The target was the RNA chaperone Hfq from Thermoactinomycetaceae.

Target sequence: MDNIQENFLTQLVERNMPVTLFLVNGFQYRGVIRDFDKFTISIEAEGNQFLIFKKMVSTIQTQSPVIAM

Starting nanobody, numbered sequentially: QVQLQESGGGLVQPGGSLRLSCAASGFRFRLRIMSWVRQAPGEGREWVSGIERFDGDTDYADSVKGRFTIARDNVKNTLYLLMDSLKSDDTAVYYCAKIQYGDRYTLSDELVSWGQGTQVTVSS

Predicted structure:
Amino acid sequence: MDNIQENFLTQLVERNMPVTLFLVNGFQYRGVIRDFDKFTISIEAEGNQFLIFKKMVSTIQTQSPVIAM
Amino acid sequence: QVQLQESGGGLVQPGGSLRLSCAASGFRFRLRIMSWVRQAPGEGREWVSGIERFDGDTDYADSVKGRFTIARDNVKNTLYLLMDSLKSDDTAVYYCAKIQYGDRYTLSDELVSWGQGTQVTVSS
Repeated sequence: MDNIQENFLTQLVERNMPVTLFLVNGFQYRGVIRDFDKFTISIEAEGNQFLIFKKMVSTIQTQSPVIAM
Repeated sequence: QVQLQESGGGLVQPGGSLRLSCAASGFRFRLRIMSWVRQAPGEGREWVSGIERFDGDTDYADSVKGRFTIARDNVKNTLYLLMDSLKSDDTAVYYCAKIQYGDRYTLSDELVSWGQGTQVTVSS
């Protein structure tokens, strides 16, 4: 079965869609997700690249709908 | 622009083997669920096998299980179908499929991008 999380992330990467990542520790990253794998997300924010472990992510907020049909 | 180009089909005797390849471009191949689907003359499309994104899990139609192997090379952006112990019933056009939305079993034209297909013919 398709994974909702991975489908969502794939669309964000392919569309270069700006997001806000909210972490469980209270930090936020505003930027563009460039890649991901099973355990991690790579985000470019404010000219820097961050590797975020998925287990630390609470919410991914977008400005527009992600599901493409 | 999404491109899927199948190759490796041909004429083979029963019991023979073939390896199909699908060269992919225009999308993040590693991030996409991929599948093989076949269509015999005068029939609908039949799902053959699917593979999850990354180096994920595989599954097969009962009719090919144990004889066919799906594999992906995320460096070369290529999907494979290794076909052993071929039977006349395996004669079909084989299509490489990129799942746009859905799962590794999805067949809807609206949710899947298809290649042009490669003919496999198994005859005595």

All structures and outcomes described here were predicted by a model, and none was checked by experiment.

The first mutant combined R28Y and F54N, with the starting nanobody as the template. In CDR1, Arg28 had contacted the target's Val13, Glu14 and Arg34 and formed a salt bridge with Asp35; in CDR2, Phe54 had rested against the target's Phe36 and Asp37. The pair was a predicted loss and was dropped. No reliable pose emerged, and the lost charge, the lost ring or both may have been responsible.

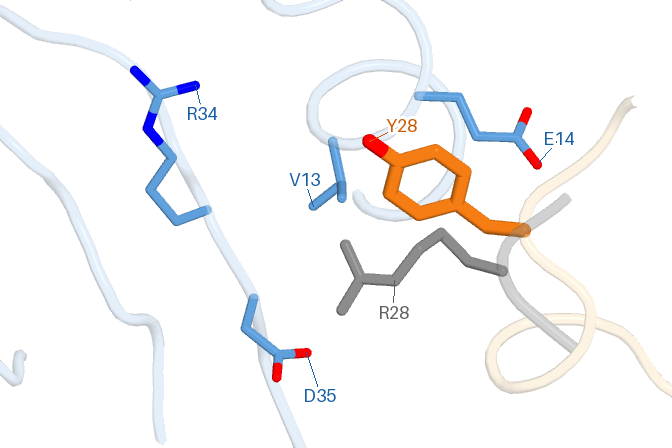
R28Y is shown with Hfq's Val13, Glu14, Arg34 and Asp35, with the old side chain gray, the new one orange and target residues blue. Dashes in these pictures mark polar contacts in a single prediction; the text counts only contacts that most of the models share.

R32F replaced a CDR1 arginine that lay against the target's Thr10 and paired with Glu14. Predicted affinity rose, and this mutant became the template. Phe32 packed against both helix residues, while the binder's Lys98 took over the Glu14 salt bridge and its Gln100 hydrogen-bonded to Hfq's Gln11. These gains apparently outweighed the contacts that binder Arg28 and Arg53 lost with target Glu14 and Thr10, respectively.

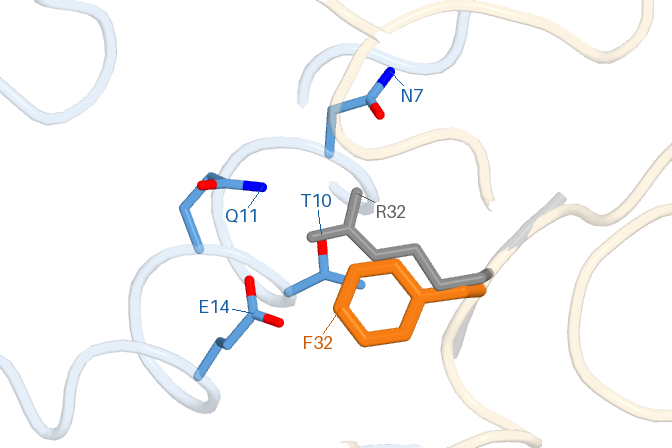
R32F is shown with Hfq's Asn7, Thr10, Gln11 and Glu14.

Y101G removed a CDR3 ring that sat against the target's Asn7, Gln11 and Ile67. By the model, the mutant was far less likely to bind. It could not be placed with confidence; glycine probably gave up the packing and loosened the loop.

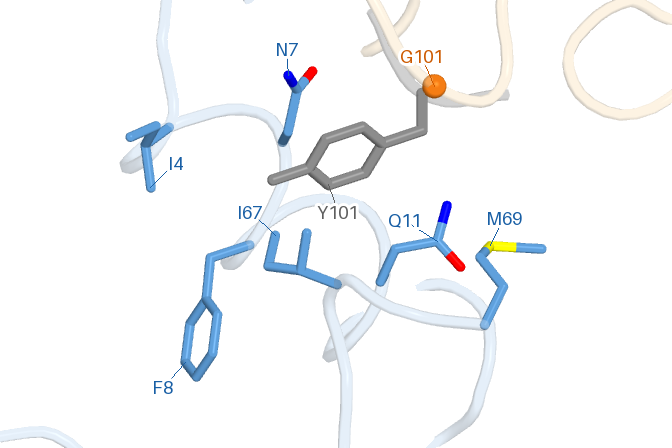
Y101G is shown with Hfq's Asn7, Phe8, Gln11 and Ile67.

R53K altered a CDR2 arginine that packed and formed a salt bridge with the target's Glu6 and hydrogen-bonded to Asn7. Predicted affinity fell sharply. No dependable structure resulted, but since lysine kept the charge, arginine's reach and multiple hydrogen-bond donors probably mattered.

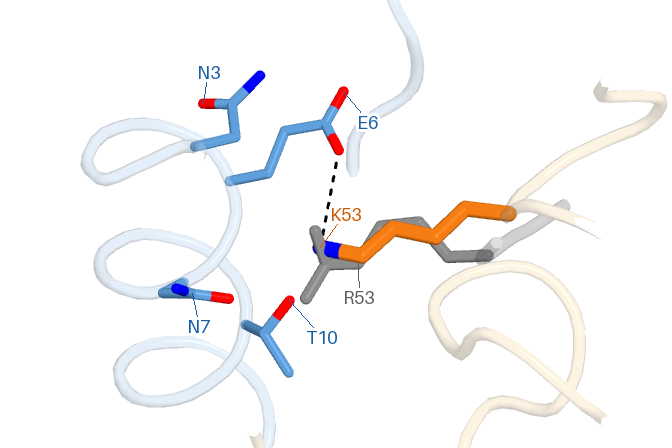
R53K is shown with Hfq's Asn3, Glu6, Asn7 and Thr10.

R53T put a short, neutral residue in place of the same arginine, the partner of Hfq's Glu6 and Asn7. It too was a much poorer predicted binder, so Arg53 stayed. The pose was uncertain, though threonine could not have supplied the salt bridge.

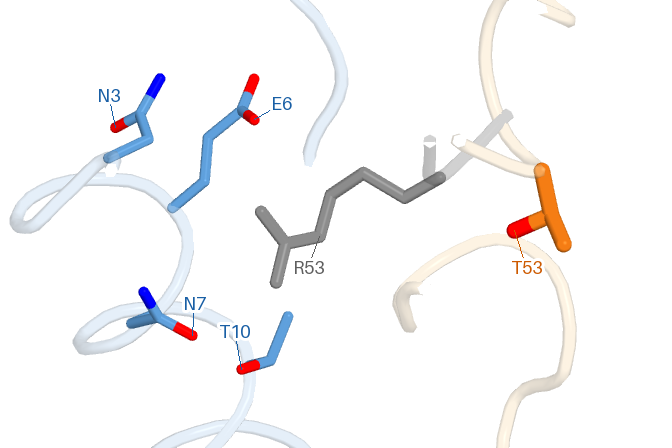
R53T, laid onto the template's pose, is shown with Hfq's Glu6, Asn7 and Thr10.

L31S exchanged the CDR1 leucine that nestled against the target's Val13 and Phe36. The result was a large predicted loss, with no trustworthy pose. A small polar side chain presumably left this hydrophobic patch uncovered.

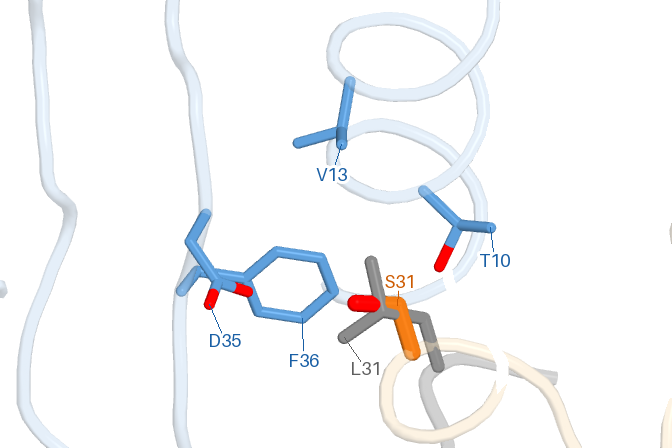
L31S is shown with Hfq's Thr10, Val13, Asp35 and Phe36.

F27R and L31W came together, changing a phenylalanine that only grazed the target's Glu14 and the leucine on its Val13 and Phe36. Predicted affinity fell steeply, and the binding geometry was unresolved. Tryptophan may have been too bulky, but its effect could not be separated from that of F27R.

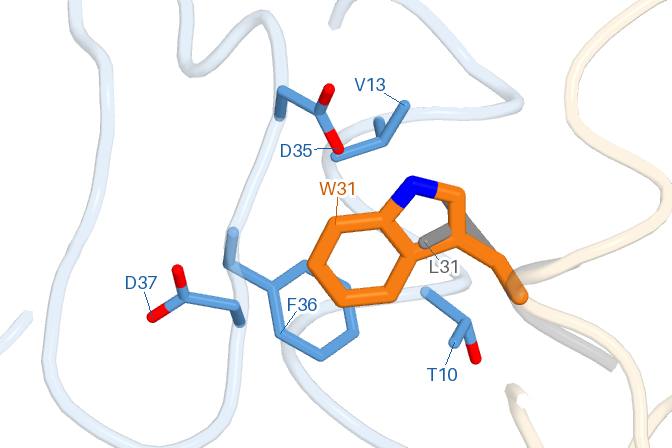
L31W, laid onto the template's pose, is shown with Hfq's Thr10, Val13 and Phe36.

Y101W enlarged the ring that met the target's Asn7, Gln11 and Ile67. This was a predicted gain, and it joined R32F in the template. Trp101 kept those contacts and also reached Hfq's Phe8, while the binder's Leu31 gained a backbone hydrogen bond to target Thr10. The broader indole probably covered the surface between the helix and Ile67 more fully.

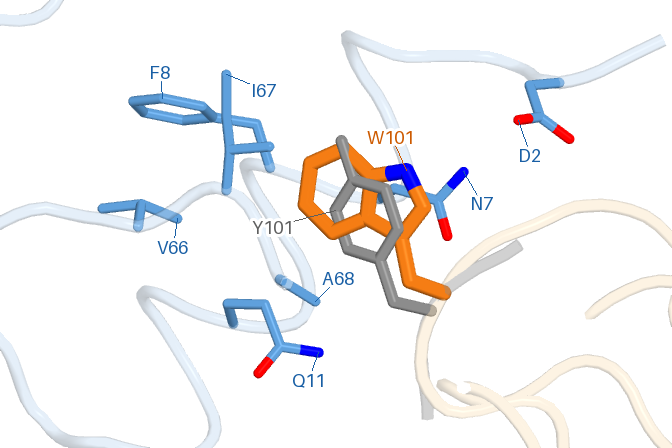
Y101W is shown with Hfq's Asn7, Phe8, Gln11 and Ile67.

D103Y changed a CDR3 aspartate that had no consistent contact with the target. The mutant was a poorer predicted binder and was set aside. Tyr103 did pack against Hfq's Asn3, so the contacts did not explain the loss.

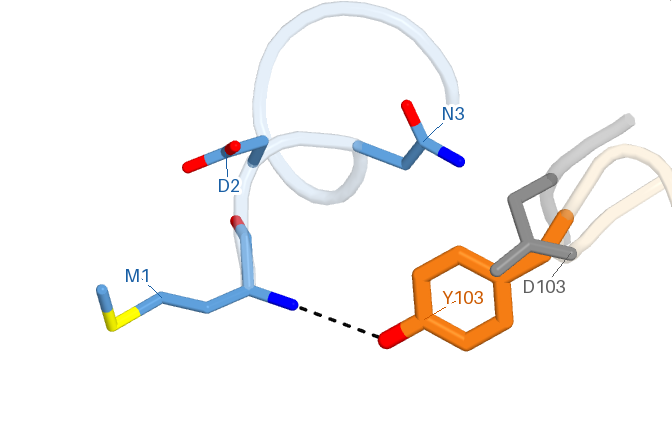
D103Y is shown with Hfq's Met1, Asp2 and Asn3.

F32D and W101A removed two binder rings, one from the target's Thr10 and Glu14, the other from its Asn7, Phe8, Gln11 and Ile67. The model rated this mutant far less likely to bind and found no convincing placement. Alanine probably sacrificed packing, and aspartate may have repelled Glu14, but neither mutation was tried alone.

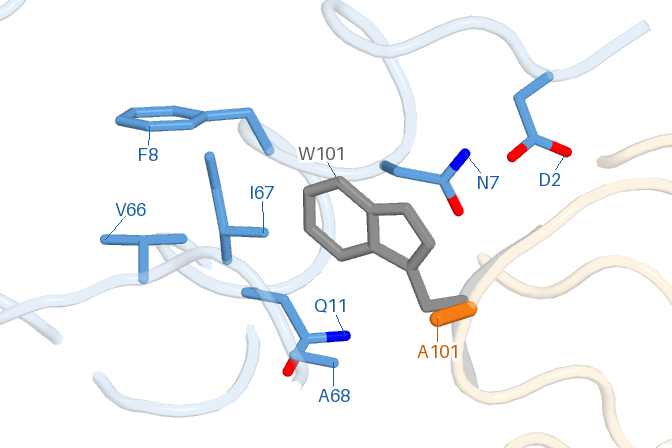
W101A, laid onto the template's pose, is shown with Hfq's Asn7, Phe8, Gln11 and Ile67.

R28I replaced an arginine that, in this template, only hydrogen-bonded to the backbone of the target's Arg34. Predicted affinity was essentially unchanged, and Arg28 was retained. Ile28 merely brushed Hfq's Val13, suggesting that the lost bond had contributed little here.

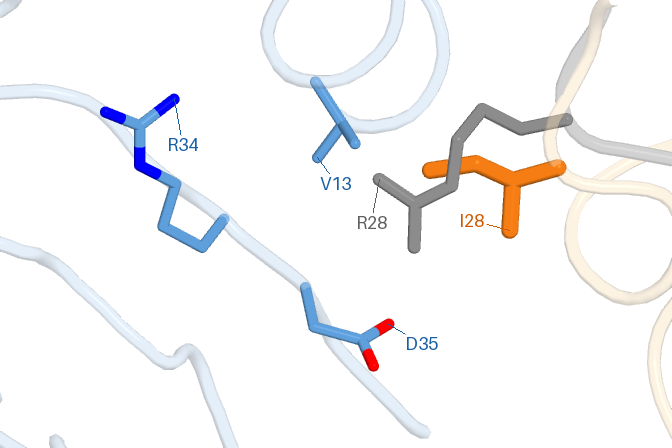
R28I is shown with Hfq's Val13, Arg34 and Asp35.

F32N was paired with Q100K. The binder's Phe32 had lain on the target's Thr10 and Glu14, and its Gln100 had hydrogen-bonded to target Gln11 and Glu14. The mutant was a better predicted binder, and both mutations entered the template. Asn32 hydrogen-bonded to Glu14, Lys100 kept only the backbone bond to Gln11, and binder Arg28 regained its backbone bond to Glu14. A polar partner and extra positive charge may have suited that glutamate, although neither mutation could be credited separately.

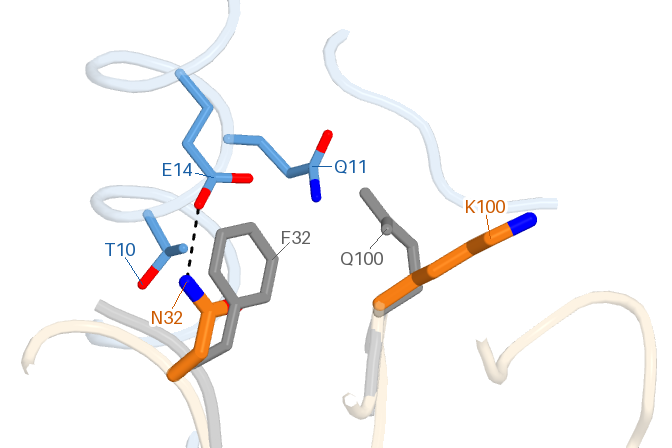
F32N and Q100K are shown with Hfq's Thr10, Gln11 and Glu14.

W101M substituted a flexible chain for the indole on the target's Asn7, Phe8, Gln11 and Ile67. A large predicted loss followed. Met101 touched only Gln11, and backbone hydrogen bonds from binder Arg28 to target Glu14 and from binder Gly102 to target Asn7 disappeared, although binder Arg30 gained a bond to Hfq's Phe36 backbone. Hydrophobicity without a broad ring seemed insufficient.

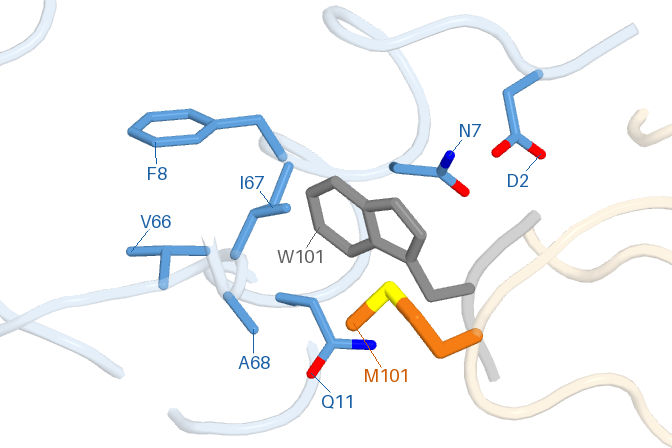
W101M is shown with Hfq's Asn7, Phe8, Gln11 and Ile67.

W101Q offered a polar amide to the same target surface that tryptophan had covered. Predicted affinity fell far below the template's. Gln101 only skimmed Hfq's Ala68, and the binder's Lys98, Lys100 and Gly102 lost their links to target Glu14, Gln11 and Asn7, while the Arg30 bond appeared again. The ring may therefore have braced the neighbouring part of CDR3 against the helix.

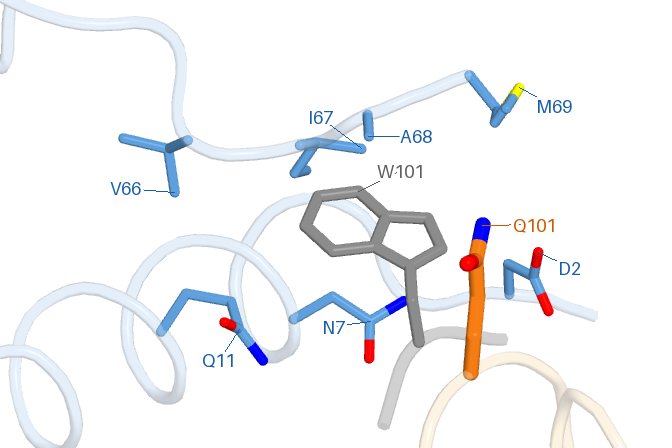
W101Q is shown with Hfq's Asn7, Gln11, Ile67 and Ala68.

L31S and N32R changed adjacent binder residues: the leucine contacting the target's Thr10, Val13 and Phe36, and the asparagine bonded to its Glu14. This mutant was much less likely to bind, by the model, and had no well-defined pose. The earlier result for L31S alone suggested that serine could account for the loss, leaving the share of N32R unknown.

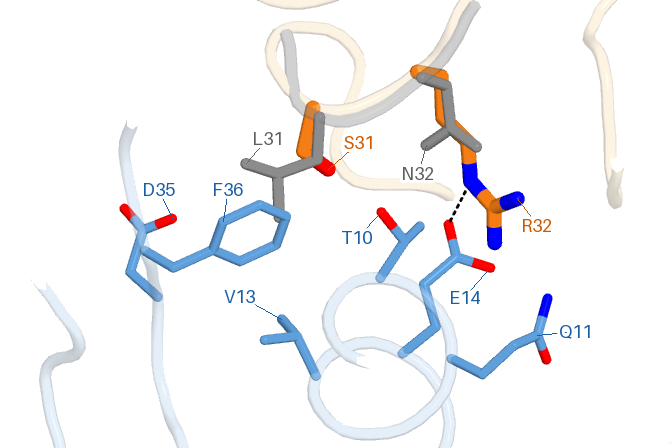
L31S and N32R are shown with Hfq's Thr10, Val13, Glu14 and Phe36.

R28Q was combined with F54Y. The binder's Arg28 had engaged the target's Val13, Glu14, Arg34 and Asp35, and its Phe54 had leaned on target Phe36 and Asp37. The predicted loss was large, and the template stood. Gln28 held only the bond to the Arg34 backbone, while Tyr54 made glancing contact with Hfq's Glu6, Phe36, Asp37 and Lys38. The earlier tolerance of R28I cast suspicion on the added hydroxyl, but Arg28 had more contacts to lose in this template, so either mutation could have mattered.

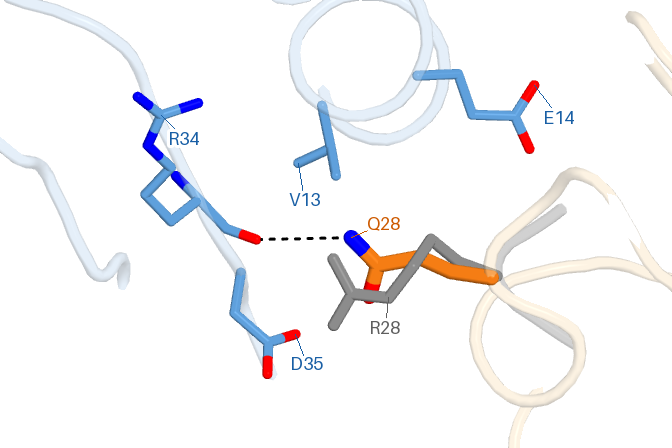
R28Q is shown with Hfq's Val13, Glu14, Arg34 and Asp35.

The best design overall carried R32N, Q100K and Y101W. It was a far better predicted binder than the starting nanobody, and its interface was modelled with moderate confidence.

Final sequence: QVQLQESGGGLVQPGGSLRLSCAASGFRFRLNIMSWVRQAPGEGREWVSGIERFDGDTDYADSVKGRFTIARDNVKNTLYLLMDSLKSDDTAVYYCAKIKWGDRYTLSDELVSWGQGTQVTVSS

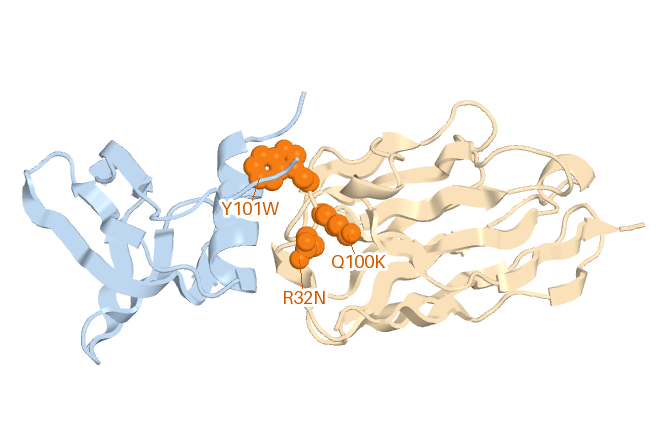
The whole final complex is shown with Hfq pale blue, the nanobody pale orange and the side chains that differ from the start as orange spheres.

The predictions favored a binder that held Hfq's helix and the surface beside it through three main side chains. Position 101 needed a large aromatic ring, with tryptophan the best of those tried, against the target's Asn7, Phe8, Gln11 and Ile67. Position 31 favored leucine on target Val13 and Phe36, and position 53 favored arginine at target Glu6 and Asn7.

Around these, the best design met Hfq's Glu14 with Asn32 and Lys98, its Gln11 with the Lys100 backbone, its Asp35 with Arg28 and Arg30, and its Phe36 and Asp37 with Phe54. The evidence for these was less direct: Asn32 and Lys100 were favored only as a pair, and position 28 tolerated isoleucine in one template. The model argued against small or flexible residues at 101, serine at 31, lysine or threonine at 53 and tyrosine at 103, and it preferred phenylalanine to arginine at 32. Tryptophan at 31, aspartate at 32 and replacements for Phe54 also warranted caution, though their predicted losses came only in double mutants.